Student: The target is an HNH endonuclease: MKKLKRDPVKYIRDRAKSKYEKGTECHICGASTELDFHHFYTLAPLLREWLKEKQKQRPEHYTDEYIVIWRDEFIEDKWAELYEHTVTLCHKHHLELHRLYGRNPALVTAKKQMRWVEIQRDKHGMV

The starting design is a 65-residue minibinder: QSERERMIKILKAIKEKLEDELKRIFKKILNGEISKEEAEEEVEKIKEMLEMVDEMIDELERLGQ

This is the structural model for those sequences.
Amino acid sequence: MKKLKRDPVKYIRDRAKSKYEKGTECHICGASTELDFHHFYTLAPLLREWLKEKQKQRPEHYTDEYIVIWRDEFIEDKWAELYEHTVTLCHKHHLELHRLYGRNPALVTAKKQMRWVEIQRDKHGMV
Amino acid sequence: QSERERMIKILKAIKEKLEDELKRIFKKILNGEISKEEAEEEVEKIKEMLEMVDEMIDELERLGQ
Repeated sequence: MKKLKRDPVKYIRDRAKSKYEKGTECHICGASTELDFHHFYTLAPLLREWLKEKQKQRPEHYTDEYIVIWRDEFIEDKWAELYEHTVTLCHKHHLELHRLYGRNPALVTAKKQMRWVEIQRDKHGMV
Repeated sequence: QSERERMIKILKAIKEKLEDELKRIFKKILNGEISKEEAEEEVEKIKEMLEMVDEMIDELERLGQ
């Protein structure tokens, strides 16, 4: 039986992205060009931790073969992390965030990232 | 460029329909309505179509770089 080629994170991202609420300007400085969309909770480790817990209860259900079934459950369970705990940043400020926390930040740094963004926003006089 | 982007959108729509069909079959297997063996031929057919669609999308995206 032929295995699906795409990794699980891409299956989630492709399914979820139609509902993203991307801003029209950088949250820090108001720039309207070269905008990036950032998740404070890195998707790969978020999915990995969720799957680990689900597989303890139903290992036969939460397999790569059945990803088309359980990916909607993941999206519902992690709705806040996918759609609320996000930010639109210009490329400059997105790179600065990456310099401080890495390109794939650890999940535990999400609140620190959020605080850093709000501090920078305050420094730019944004409301 | 516009034609390539339109084709990618169409292929992604086809991919989503194939994935929904696969989801429907797998739900029947998991709830015991059909066996995995009964569904095997249709599942393999859909997986082959998904592979073909994914390859087409990847090729079109590569050409646009």

Where do they meet?

Tutor: Two binder helices face the target's largely basic N-terminal stretch, M1 to K17, and a patch from E60 to D72 that mixes acids with hydrophobic side chains. The structures and outcomes all come from computation, with nothing measured in a lab. Each trial changes the baseline, the best binder so far.

Student: Is E19R+E48K tolerated without loss of predicted affinity?

Tutor: No, predicted affinity drops. Binder E19 packs against target V68 and pairs with R71, while binder E48 has no steady partner. The variant has no reliable pose; an arginine facing target R71 may be repelled.

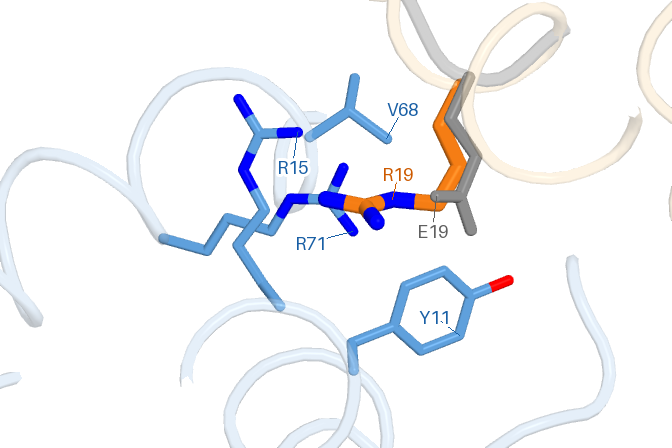
E19R overlaid on the baseline pose, with the old side chain gray, the new one orange, and target residues including V68 and R71 blue. Here and below, any dashes link polar atoms that lie close in one sampled model; the text counts only contacts that most of the models share.

Student: Predict the consequence of K15H+L22F+F26A for target engagement.

Tutor: Probably weaker engagement. Binder K15 pairs with target D14, binder L22 grazes target V68, and binder F26 covers target E65, Y66, V68 and I69. The variant's placement is uncertain, and no single change can be blamed.

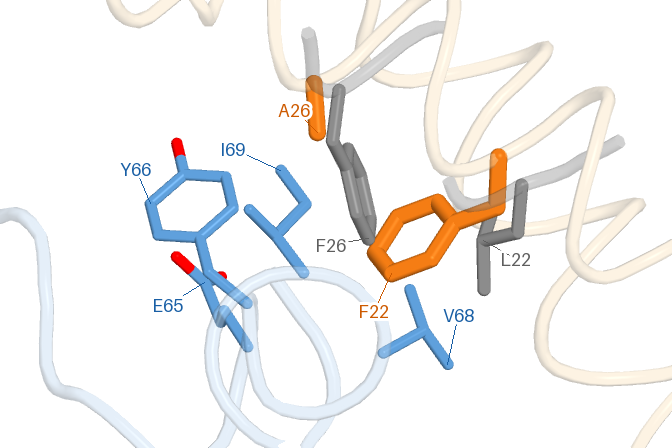
F26A and L22F beside target E65, Y66, V68 and I69.

Student: Would L22F+E51D+D54G give a stronger or weaker predicted binder?

Tutor: Weaker, as modelled. Besides enlarging position 22, it alters two binder acids: E51 pairs with target K2 and K5, and D54 with target R6. Those salt bridges may suffer, but no dependable pose confirms it.

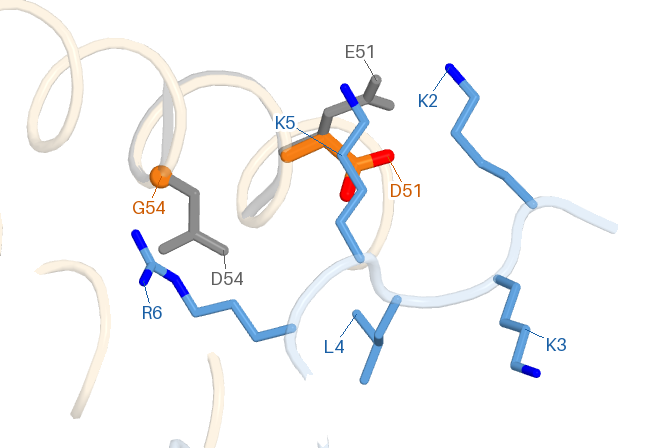
E51D and D54G overlaid on the baseline pose near target K2, K5 and R6.

Student: Claim: E19Q+D58E and the baseline are predicted to bind about equally. True or false?

Tutor: False; the variant is predicted to bind worse. Binder D58 has no steady contact, and the variant's pose is unresolved. Glutamine cannot form binder E19's salt bridge to target R71, a plausible cost.

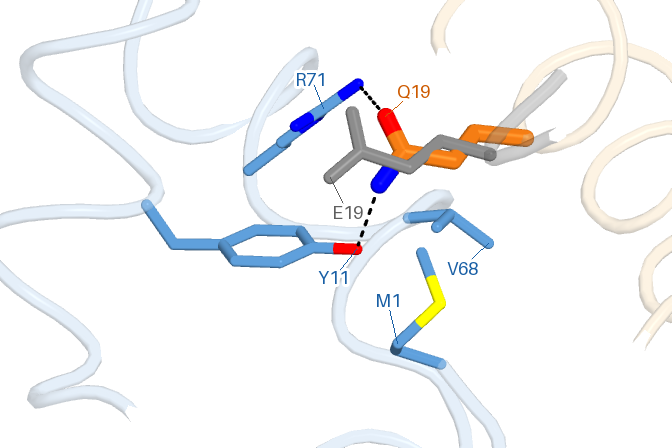
E19Q beside target Y11, V68 and R71.

Student: If built, would F26V+E55D be expected to beat the baseline?

Tutor: Probably not; it would fall short. Binder E55 has no regular partner, and valine may cover less of the target's Y66 to I69 patch than phenylalanine does. The new contacts cannot be read reliably.

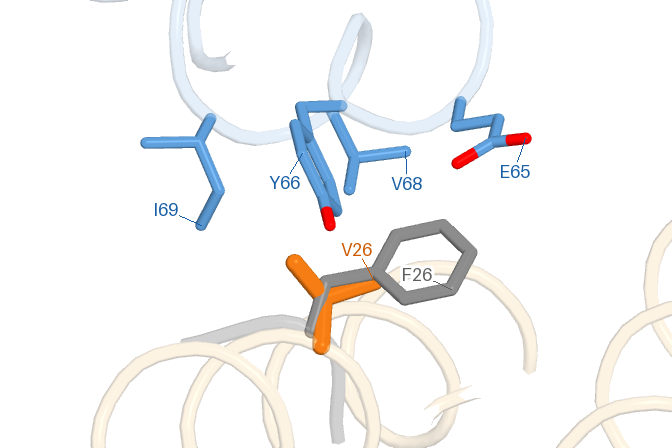
F26V beside target Y66, V68 and I69.

Student: Does F26N+K36F+E51S preserve predicted affinity?

Tutor: No, modelled affinity falls, and no clear pose emerges. The binder puts a polar amide at the hydrophobic patch and gives up the charges pairing K36 with target E65 and E51 with target K2 and K5. Any of these could matter.

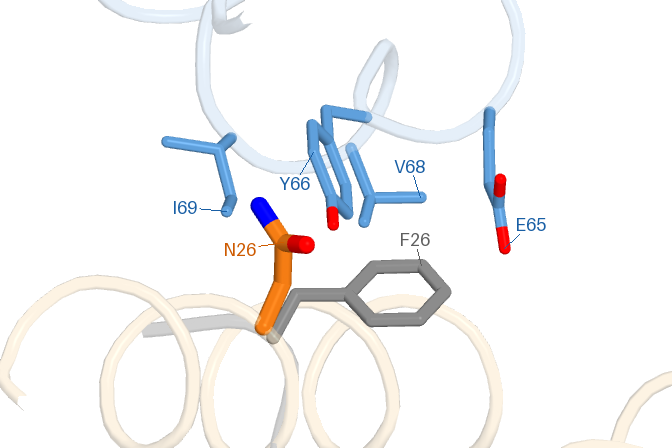
F26N overlaid on the baseline pose near target Y66, V68 and I69.

Student: What do you predict K12L+E55K does to engagement?

Tutor: Probably nothing, so the baseline stays. Binder K12 sits near the like charge of target K17. Leucine removes that but finds no steady contact, and position 55 has none before or after.

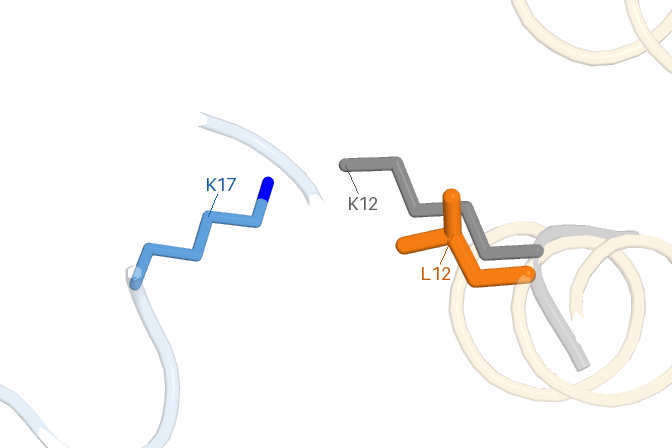
K12L beside target K17.

Student: With L30A+E48Y, would you expect a stronger or weaker binder?

Tutor: Weaker, by prediction. Binder L30 rests on target Y66, whereas position 48 has no steady partner. Alanine may be too short to reach the ring, though the variant's placement is doubtful.

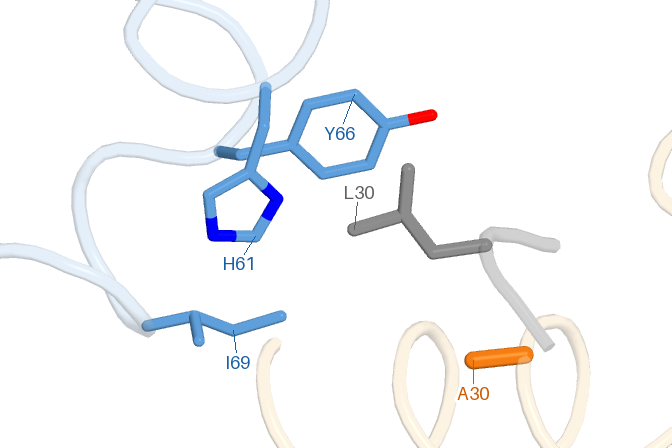
L30A beside target H61, Y66 and I69.

Student: True or false: K27E+K36S+E48R matches the baseline's predicted binding.

Tutor: False; predicted binding is worse, with no trustworthy pose. Binder K27 only brushes target I69, but binder K36 pairs with target E65. Losing both lysines beside an acid-rich stretch may be costly.

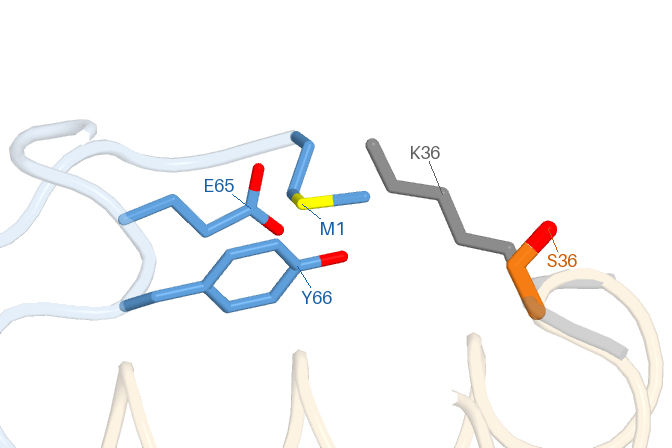
K36S overlaid on the baseline pose near target M1, E65 and Y66.

Student: Assuming K27L+E51D were built, would it beat the baseline?

Tutor: Most likely, yes, and it becomes the baseline. Binder L27 packs against target I69, a hydrophobic match where lysine hardly touched. Binder D51 trades the salt bridges to target K2 and K5 for contact with M1. The leucine may explain the gain, but neither change is tested alone.

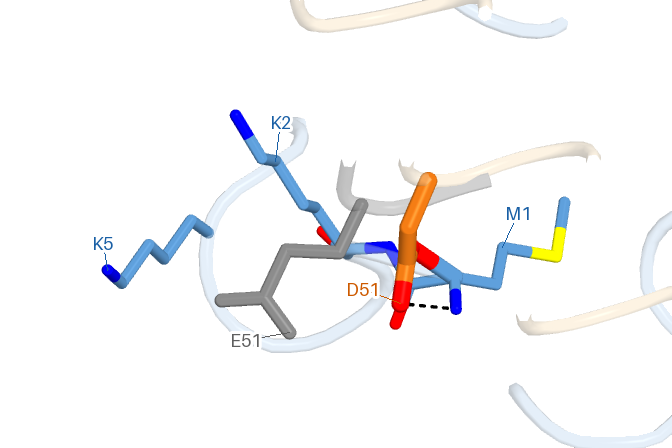
E51D beside target M1, K2 and K5.

Student: Is K15H+L22F tolerated without loss of modelled affinity?

Tutor: No, modelled affinity declines. Position 15 swaps its salt bridge to target D14 for a hydrogen bond and packing with Y11, and binder F22 reaches target Y66 and V68. The pose shifts: binder K47 gains target K2 and L4, but binder D20 loses target R15, and binder F26 leaves target E65 and V68 for H61. Perhaps the neighbouring phenylalanines compete.

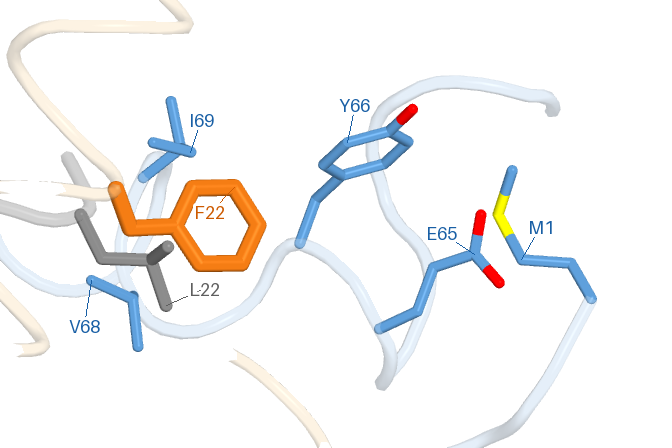
L22F beside target Y66 and V68.

Student: Predict the effect of L22F+I29L+K47M on engagement.

Tutor: Probably far weaker engagement, with no settled pose. Binder I29 has no steady contact, but binder K47 pairs with target E65, which needs a charge methionine lacks. Binder F22 may also crowd F26.

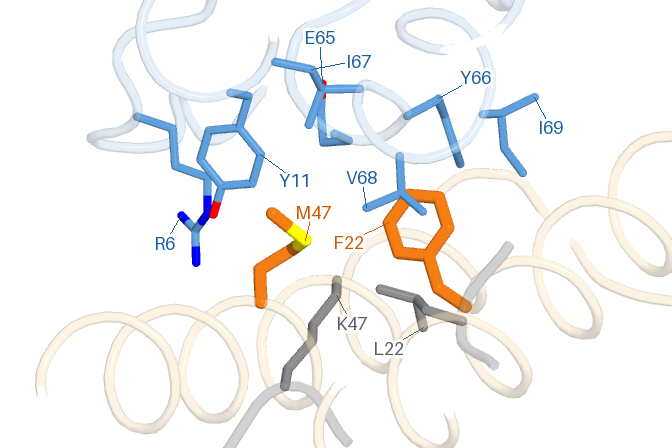
K47M and L22F beside target E65, Y66, I67 and V68.

Student: Would you expect K15H+F26A+D54G to bind more strongly or more weakly?

Tutor: More strongly, as predicted, and all three changes carry forward. Binder H15 gives up target D14 to hydrogen-bond with R6 and pack against Y11. Binder A26 keeps only target Y66, and position 54 just skims target R6 either way. The pose shifts, breaking the salt bridges to target R15 while bringing binder K47 onto target L4 and the K2 backbone. Each change has appeared in a losing combination, so context seems to matter.

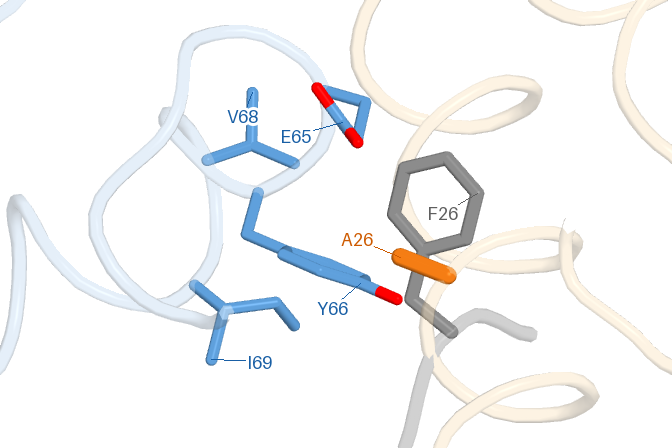
F26A beside target E65, Y66, V68 and I69.

Student: Claim: E19W+L50M is predicted to bind about as well as the baseline. True or false?

Tutor: False; it is predicted to bind far worse. Binder W19 spreads over target Y11, I67, V68 and R71, and binder M50 firms up a light contact with target L4. Yet the salt bridge to target R71 disappears, as does packing elsewhere on E65 and Y66. Extra bulk apparently cannot compensate.

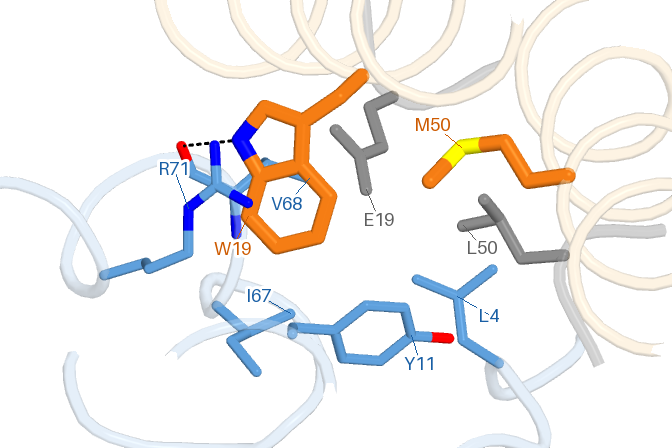
E19W and L50M beside target L4, Y11, V68 and R71.

Student: Would K23L+L27R, if built, beat the baseline?

Tutor: Probably not; they'd be even, so the baseline stays. Position 23 keeps target V68 and adds I69, while binder R27 lets go of target I69. The hydrophobic contact may simply move one helical turn.

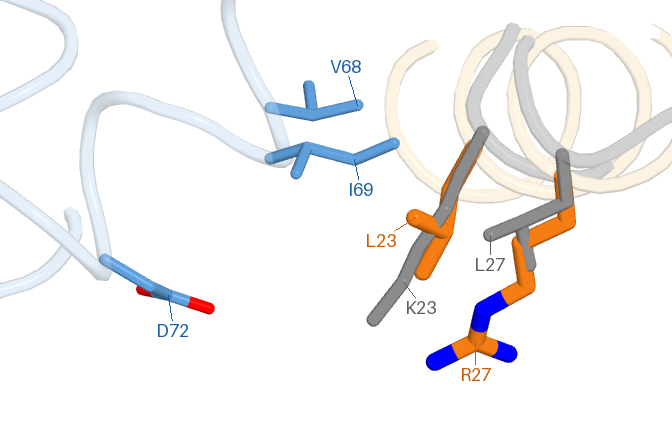
K23L and L27R beside target V68, I69 and D72.

Student: Is L22F+V43I tolerated without loss of predicted affinity?

Tutor: Yes, and predicted affinity even improves greatly, making this the baseline. Glancing contacts become packing: binder F22 on target E65, I67 and V68, and binder I43 on target M1 and E65. Binder K36 shifts its packing from target E65 to Y66. Both larger side chains plausibly fill gaps. Binder A26 may leave room for F22, although that pair also appears in a losing trial.

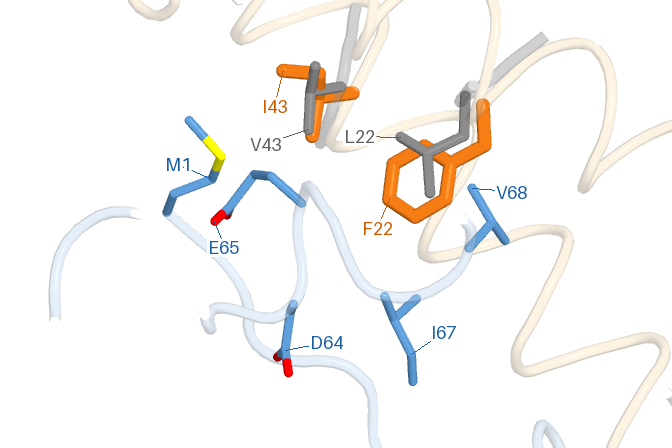
L22F and V43I beside target M1, E65, I67 and V68.

Student: Predict what K36V+K47L+D51N does to engagement.

Tutor: Probably much weaker engagement. Binder K36 and K47 both pair with target E65, while binder D51 now pairs with target K2 and hydrogen-bonds to the K5 and R6 backbone. Removing all three charges may be why no convincing pose remains.

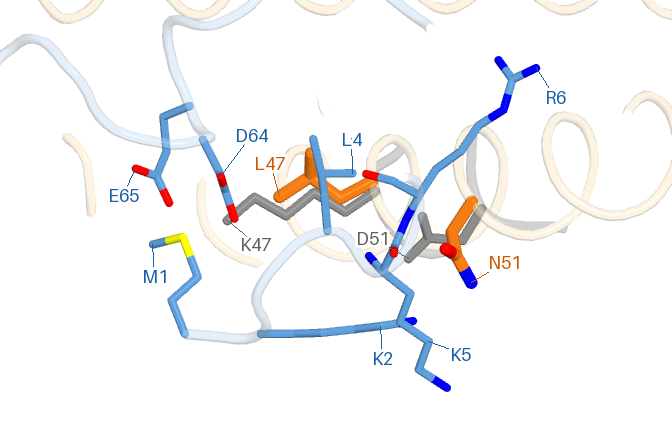
D51N and K47L overlaid on the baseline pose near target K2, K5, R6 and E65.

Student: Would K23E+L30M make a stronger or weaker predicted binder?

Tutor: Much weaker, as modelled. Both positions keep their partners and add target I69, but binder F22 loses target I67 and binder I43 loses target E65. A new acid near target D72 might be unfavorable; the contacts alone hardly explain so large a drop.

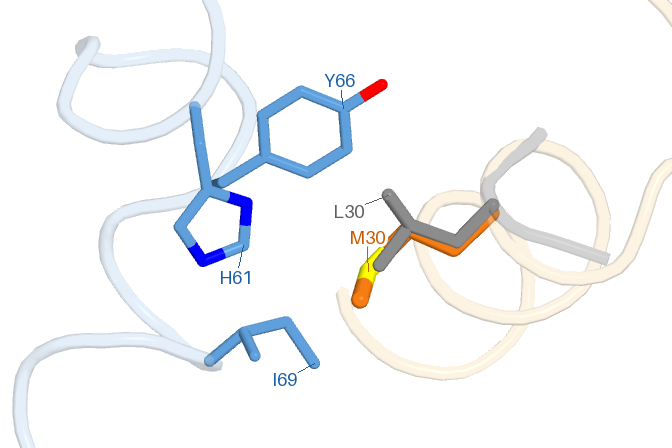
L30M beside target H61, Y66 and I69.

Student: True or false: H15K+D58E and the baseline are expected to bind equally.

Tutor: False; the variant is expected to bind far worse, and cannot be placed reliably. Binder H15 engages target R6 and Y11, and binder D58 now pairs with target R6 and K10. Lysine may be repelled there, or the longer acid may fit poorly.

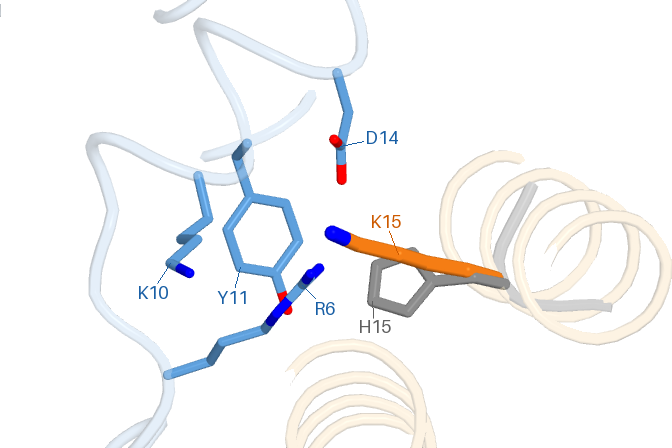
H15K overlaid on the baseline pose near target R6, K10, Y11 and D14.

Student: Which design is best overall?

Tutor: The one carrying K15H+L22F+F26A+K27L+V43I+E51D+D54G, with a confidently modelled interface and far better predicted binding than the start: QSERERMIKILKAIHEKLEDEFKRIALKILNGEISKEEAEEEIEKIKEMLDMVGEMIDELERLGQ

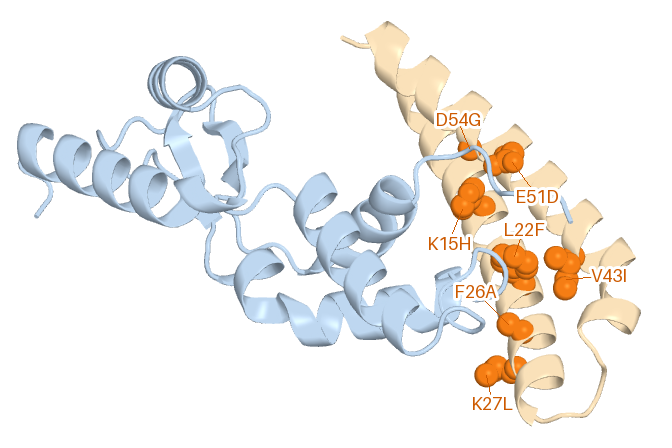
The final complex, with the target pale blue, the binder pale orange and side chains that differ from the start as orange spheres.

Student: What does this target want from a binder?

Tutor: On the binder's first helix, the predictions favor histidine at 15 for target R6 and Y11, glutamate at 19 for target R71, and phenylalanine at 22, with a small residue at 26, for the target's E65 to V68 stretch. They also favor leucine at 30 for target Y66, and at 27 or 23 for target I69.

On the second helix, they favor isoleucine at 43 for target M1 and E65, lysines at 36 and 47 for target E65, and aspartates at 51 and 58 for the target's basic N-terminal stretch.

Because the changes come in groups, these individual roles are inferences. The predictions argue against removing those charge pairs, replacing the glutamate at 19, or placing phenylalanines at both 22 and 26.